The binder covers a patch made of a helix and nearby loops on a PBP domain-containing protein from Balneolaceae.

Target sequence: MKNLLFLIIFTVAAATQVNAQTYKVIVNSANSTESISKKDLSDIFLKKQTSWKDGTSATPVDLGTRSTTRAAFTLDVHGQSIGAIRSYWQEASFSGSATPPLERKSDADVVAFVSAYPGAVGYVSDATDVSGVKVLTVK

Starting minibinder, 78 residues: SKKEREKKEEKLLKEFLKKIERIKRNYLKFQRKQRESDMAGGGELTPEGEKLERQGFRNFLKYIEKEQEKFLKKLEEA

In silico complex, binder last:
Amino acid sequence: MKNLLFLIIFTVAAATQVNAQTYKVIVNSANSTESISKKDLSDIFLKKQTSWKDGTSATPVDLGTRSTTRAAFTLDVHGQSIGAIRSYWQEASFSGSATPPLERKSDADVVAFVSAYPGAVGYVSDATDVSGVKVLTVK
Amino acid sequence: SKKEREKKEEKLLKEFLKKIERIKRNYLKFQRKQRESDMAGGGELTPEGEKLERQGFRNFLKYIEKEQEKFLKKLEEA
Repeated sequence: MKNLLFLIIFTVAAATQVNAQTYKVIVNSANSTESISKKDLSDIFLKKQTSWKDGTSATPVDLGTRSTTRAAFTLDVHGQSIGAIRSYWQEASFSGSATPPLERKSDADVVAFVSAYPGAVGYVSDATDVSGVKVLTVK
Repeated sequence: SKKEREKKEEKLLKEFLKKIERIKRNYLKFQRKQRESDMAGGGELTPEGEKLERQGFRNFLKYIEKEQEKFLKKLEEA
């Protein structure tokens, strides 16, 4: 009895921890979007899509290259390593077709940027205070 | 017709060299910005950072090679 109850509790806890996101995606409070697919989010950050559905310019902002939150976002949303995404931006730079998103050093700086710019989208650690901006559901 | 072909070939070469110079400039600018971001804590590049820079240089050479192939095909058609 006791061991069976422990196994059930551990299994449920492990499953919820494995499925927990380590980041949240934030947009300006004026943005009407409520949810977004990983593919559409990736297309915005890779500048394959440069506008929201309402026509407003999308302005992605990244955390710095040393950020573990950026590594988690990159793997989950783009399905690729940091190195693979670097190669993508390098090739875009060769052709002059696009430049990487602006970088911010901290979650607080990302929140401040997103709060100030109607078309901005960023991501922060799950624990970060996001008062003043809107959290997107990532599907 | 011989003079016209030589003039066309010279124009193609000038355009190619101009494109290569632009690509080189963009590569160096990208590498400089990337190194600055990677080193934002101070100090030297890590072994991982050095590996990524080598991959970046290989990507640059590969991109140049593709442009050379396009140029050579245009010369052949001239």

The target's helix presents Arg86, Gln90 and Phe94, while its loops supply Thr65, Arg66 and Glu103. The binder meets them with two helices joined by a loop. All structures and effects described here are computed, and none has been confirmed by experiment.

Each step makes replacements in the template, meaning the best design so far. Residues belong to the binder unless marked as the target's.

## Step 1

What happens when p.Tyr27Phe, p.Gln31Tyr and p.Ser37Gln alter the first helix together?

Result: Predicted binding is weaker, so the template stays. Phe27 still rests on target Phe94, and Tyr31 finds no steady partner. Ser37 hydrogen-bonds to target Thr65 and Glu103, but the longer glutamine keeps only the latter bond. Neighboring Asp38 also loses its bonds to target Thr65 and Arg66, suggesting a disturbed polar network.

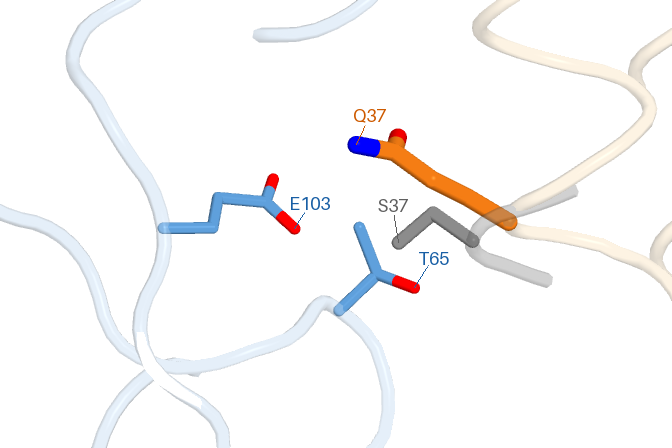
The p.Ser37Gln replacement, with the old side chain gray, the new one orange, and target Thr65 and Glu103 blue. The close-ups each come from a single predicted structure, whose polar contacts are dashed; some don't hold up in repeat predictions, and the text doesn't count them.

## Step 2

How does the binder respond to p.Glu44Pro in its loop and p.Arg58Lys in its second helix?

Result: The pair is expected to help and joins the template. Neither position steadily touches the target before or after, though Asn26 gains packing against target Ser93. Proline may stiffen the loop, but its contribution is not isolated.

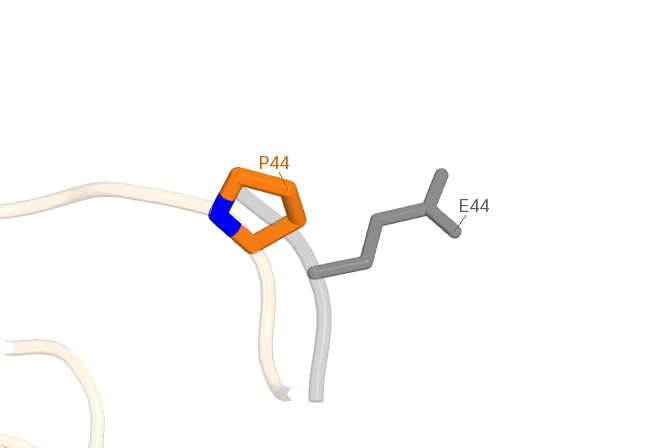
The p.Glu44Pro site, with no target residue near enough to draw.

## Step 3

What does p.Asn26Lys do in the first helix?

Result: It is predicted to weaken binding greatly and is dropped. Asn26 lies against target Ser93 and hydrogen-bonds to its backbone. With the longer, charged lysine, this variant cannot be placed reliably on the target, leaving the cause unclear.

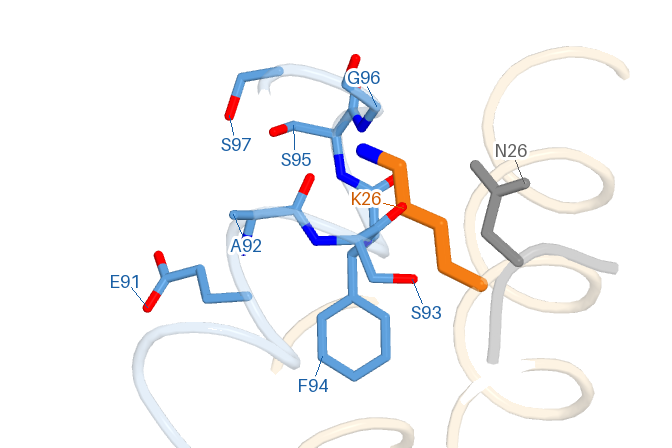
The p.Asn26Lys variant overlaid on the template's pose, near target Ser93, Phe94 and Ser95.

## Step 4

What if p.Tyr27Asn, p.Phe60Ile and p.Tyr63Lys replace three aromatic residues?

Result: Predicted binding is far weaker, and the template stands. All three original rings press on target Phe94, with Tyr63 also meeting target Glu91. The variant has no dependable modelled arrangement, plausibly because the aromatic enclosure is gone.

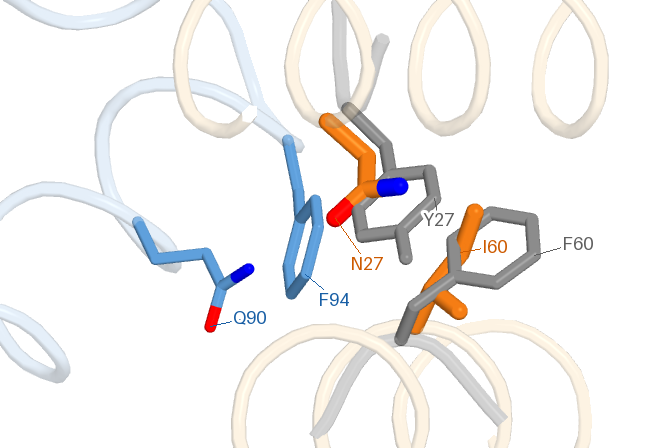
The p.Tyr27Asn and p.Phe60Ile replacements overlaid on the template's pose, beside target Gln90 and Phe94.

## Step 5

How do p.Gln34Phe in the first helix and p.Gly43Glu in the loop fare?

Result: They are expected to hurt badly, and neither is kept. Gln34 packs against and hydrogen-bonds to target Arg86, whereas Gly43 has no steady contact. The variant's placement is uncertain. Phenylalanine cannot make that bond, but either replacement could be responsible.

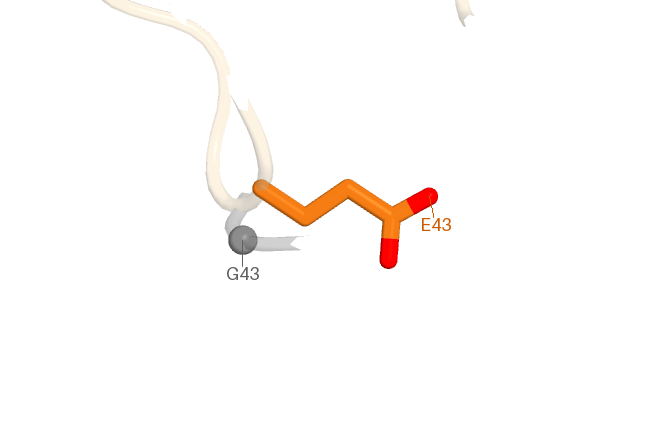
The p.Gly43Glu replacement overlaid on the template's pose, with no target residue in drawing range.

## Step 6

What follows from putting a nonpolar side chain in the first helix with p.Asn26Leu?

Result: This is predicted to destabilize the complex severely, so Asn26 stays. No trustworthy bound structure emerges. Leucine resembles asparagine in size, but its side chain cannot hydrogen-bond to the backbone of target Ser93, which may contribute.

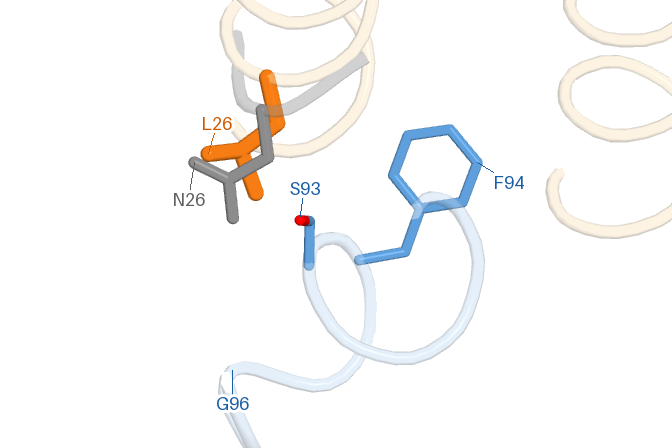
The p.Asn26Leu replacement beside target Ser93, Phe94 and Gly96.

## Step 7

How does p.Gly43Lys in the loop affect the complex?

Result: Predicted binding is stronger, and the template takes Lys43. Where glycine has no steady partner, lysine lies against target Arg66. Contact along the two long side chains may outweigh the repulsion between their positive charges, as well as Asn26's lost packing against target Ser93.

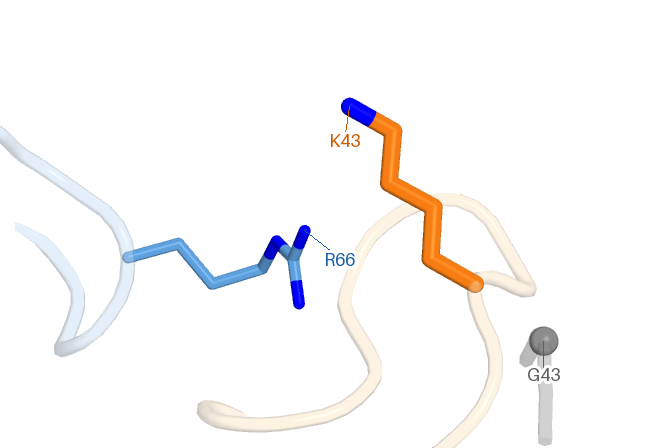
The p.Gly43Lys replacement beside target Arg66.

## Step 8

What comes of combining p.Phe30Tyr, p.Ser37Asp and p.Gly56Leu across both helices?

Result: The trio is predicted to weaken binding sharply and is discarded. In the template, Phe30 nestles among target Arg86, Trp89, Gln90, Ser93 and Pro100. Ser37 bonds to target Thr65 and Glu103, and Gly56's backbone to target Gln90. The variant cannot be positioned with confidence. Aspartate might repel target Glu103, or added bulk at the other sites might crowd the interface.

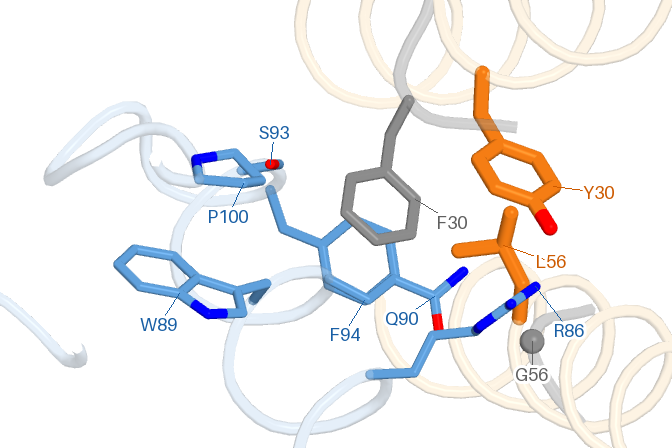
The p.Phe30Tyr and p.Gly56Leu replacements overlaid on the template's pose, near target Arg86, Trp89, Gln90 and Phe94.

## Step 9

What is the effect of p.Lys51Ala, p.Ile64Leu and p.Glu69Lys in the second helix?

Result: They are predicted to stabilize the complex, and all carry forward. None of the old or new residues steadily touches the target, so contacts do not explain the gain.

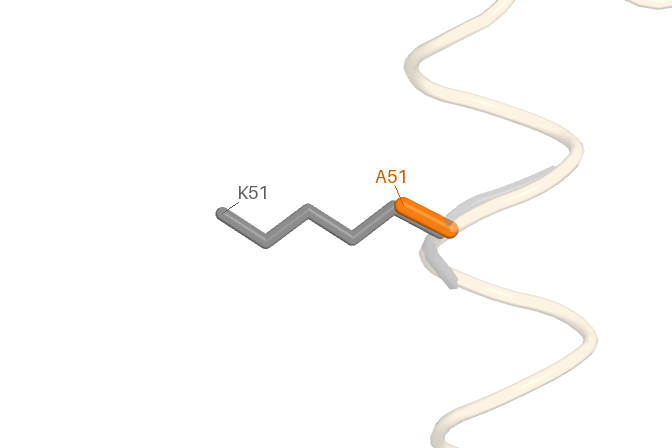
The p.Lys51Ala site, with no target residue close enough to show.

## Step 10

What happens with p.Asp38Glu in the first helix and the reversal p.Lys69Glu in the second?

Result: Predicted binding is much weaker, leaving the template as it is. Glu38 retains aspartate's hydrogen bonds to target Thr65 and Arg66 but loses the salt bridge to target Arg86. Gln34's bond to that arginine and Ser37's backbone bond to target Thr65 also vanish, although Pro44 gains a backbone bond to target Arg66. One extra methylene may misplace the charge, but the noncontacting position 69 could also contribute.

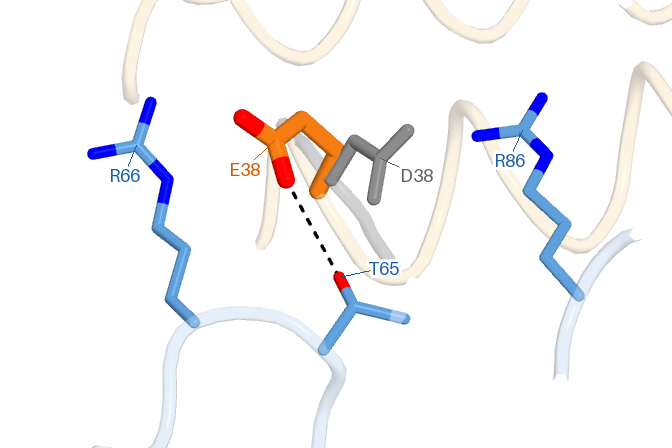
The p.Asp38Glu replacement with target Thr65, Arg66 and Arg86.

## Step 11

What does a larger ring, p.Tyr27Trp, do in the first helix?

Result: Predicted binding is about the same, and Tyr27 remains. Tryptophan keeps the contact with target Phe94 and also reaches target Gln90, which loses its bond to Gly56's backbone. These effects may cancel.

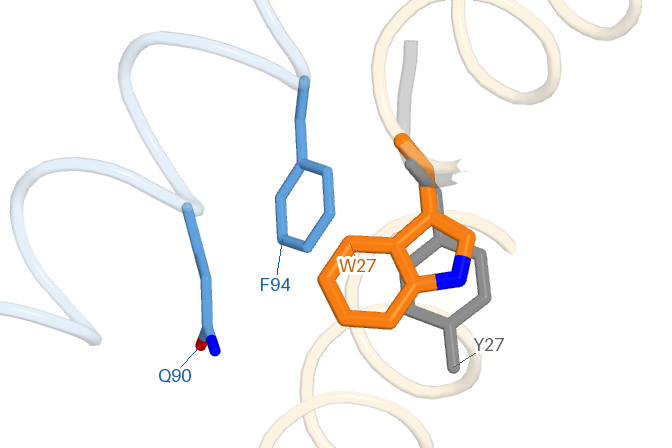
The p.Tyr27Trp replacement with target Gln90 and Phe94.

## Step 12

How do three first-helix lysines, p.Glu9Lys, p.Asn26Lys and p.Arg32Lys, work out?

Result: Together they are expected to help, and they enter the template. Lys26 preserves asparagine's bond to the backbone of target Ser93 and adds packing against target Phe94. Meanwhile, Phe30 loses contact with target Ser93 and Pro100, and Asn59 with target Phe94. Positions 9 and 32 have no steady target partners before or after.

The same p.Asn26Lys is expected to hurt greatly in step 3, so its effect appears to depend on the surrounding sequence.

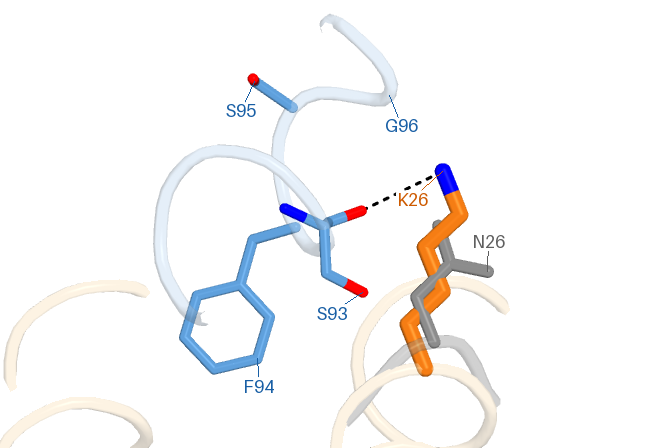
The p.Asn26Lys replacement with target Ser93, Phe94, Ser95 and Gly96.

## Step 13

What if p.Phe60Tyr adds a hydroxyl in the second helix?

Result: Predicted binding is essentially unchanged, so the template keeps Phe60. Both rings sit against target Phe94, and the hydroxyl gains no bond to the target.

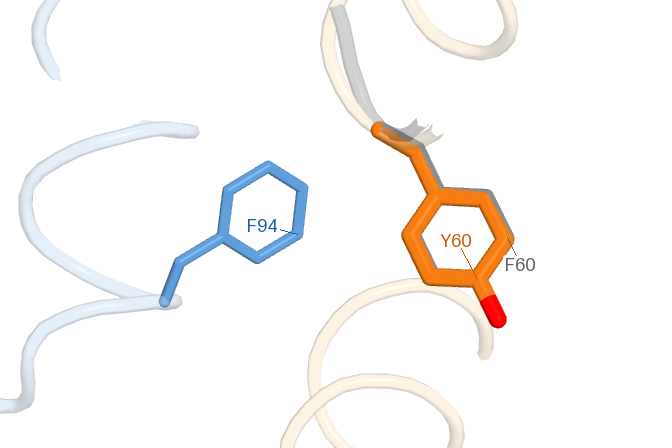
The p.Phe60Tyr replacement beside target Phe94.

## Step 14

How do p.Ile23Leu and p.Gln34Asn in the first helix combine with p.Ala40Glu in the loop?

Result: They are predicted to weaken binding and are set aside. Leu23 still meets target Phe94, and position 40 only grazes target Arg66 either way. The shorter Asn34 touches target Arg86 but loses the hydrogen bond, while Ser37 loses its packing and backbone bond with target Thr65. New bonds from Lys26 to target Phe94 and from Gln55 to target Gly83 and Ser87 apparently do not compensate.

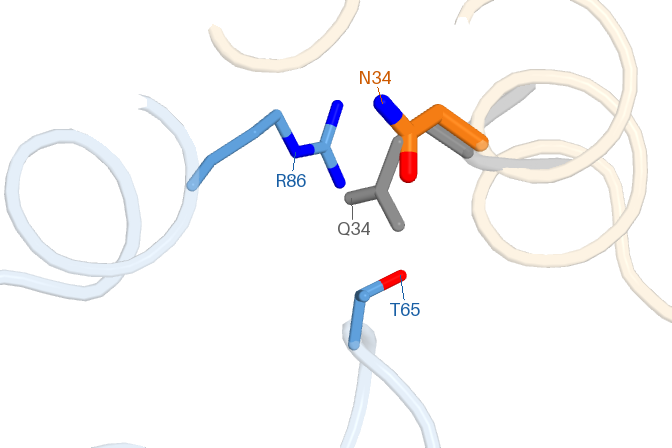
The p.Gln34Asn replacement with target Thr65 and Arg86.

## Step 15

What does p.Tyr63Leu do in the second helix?

Result: It is predicted to destabilize the complex greatly, and Tyr63 stays. Tyrosine spans target Glu91 and Phe94, whereas the leucine variant has no reliable placement. Hydrophobicity without the ring's reach and flat face seems insufficient.

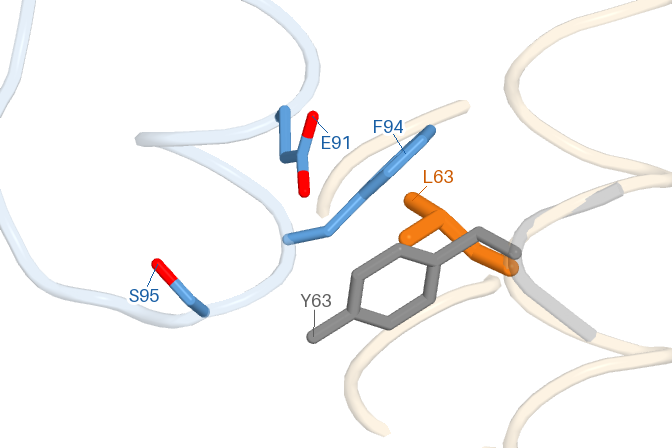
The p.Tyr63Leu variant overlaid on the template's pose, near target Glu91, Phe94 and Ser95.

## Step 16

What about p.Leu52Val with p.Tyr63Phe, both in the second helix?

Result: Predicted binding is far weaker, and neither is adopted. Val52 still touches target Arg86, and Phe63 keeps target Glu91 and Phe94 while adding target Ser95. Ser37 loses its backbone bond to target Thr65. These modest shifts hardly explain so large a drop, which could stem from either replacement.

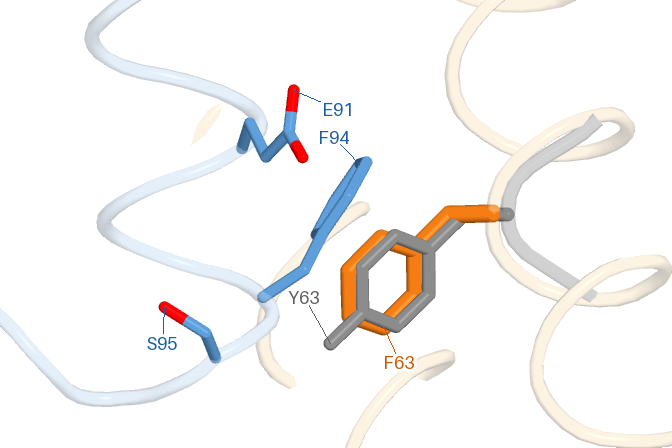
The p.Tyr63Phe replacement with target Glu91, Phe94 and Ser95.

## What the target wants

The best design is the template from step 12, with far stronger predicted binding than the start. It carries p.Glu9Lys, p.Asn26Lys, p.Arg32Lys, p.Gly43Lys, p.Glu44Pro, p.Lys51Ala, p.Arg58Lys, p.Ile64Leu and p.Glu69Lys.

Final sequence: SKKEREKKKEKLLKEFLKKIERIKRKYLKFQKKQRESDMAGGKPLTPEGEALERQGFKNFLKYLEKEQKKFLKKLEEA

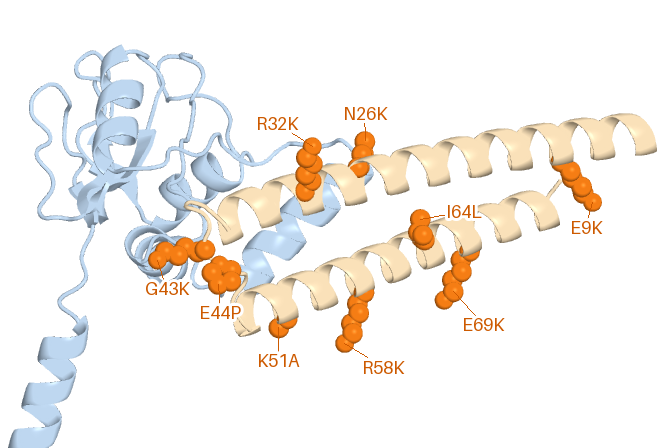
The final complex, with the target pale blue, the binder pale orange, and side chains that differ from the start as orange spheres.

The predictions favor enclosing target Phe94 with Ile23, aromatic rings at 27 and 60, and tyrosine at 63. Nearby, Phe30 covers the target's helix, Leu52 meets target Arg86, Gly56 and Asn59 bond to target Gln90, and Lys66 pairs with target Glu91.

They also favor polar side chains of the right length: Gln34 and Asp38 for target Arg86, and Ser37 for target Thr65 and Glu103. Lysine suits position 43. Position 26 appears to want a hydrogen-bond donor for target Ser93, either asparagine or, in a suitable sequence, lysine.

The predictions argue against stripping the aromatic cluster or resizing the polar residues at 34, 37 and 38. Enlarging the rings at 27 or 60 brings no expected gain, while every predicted improvement includes a replacement at a position that previously lacked steady target contact.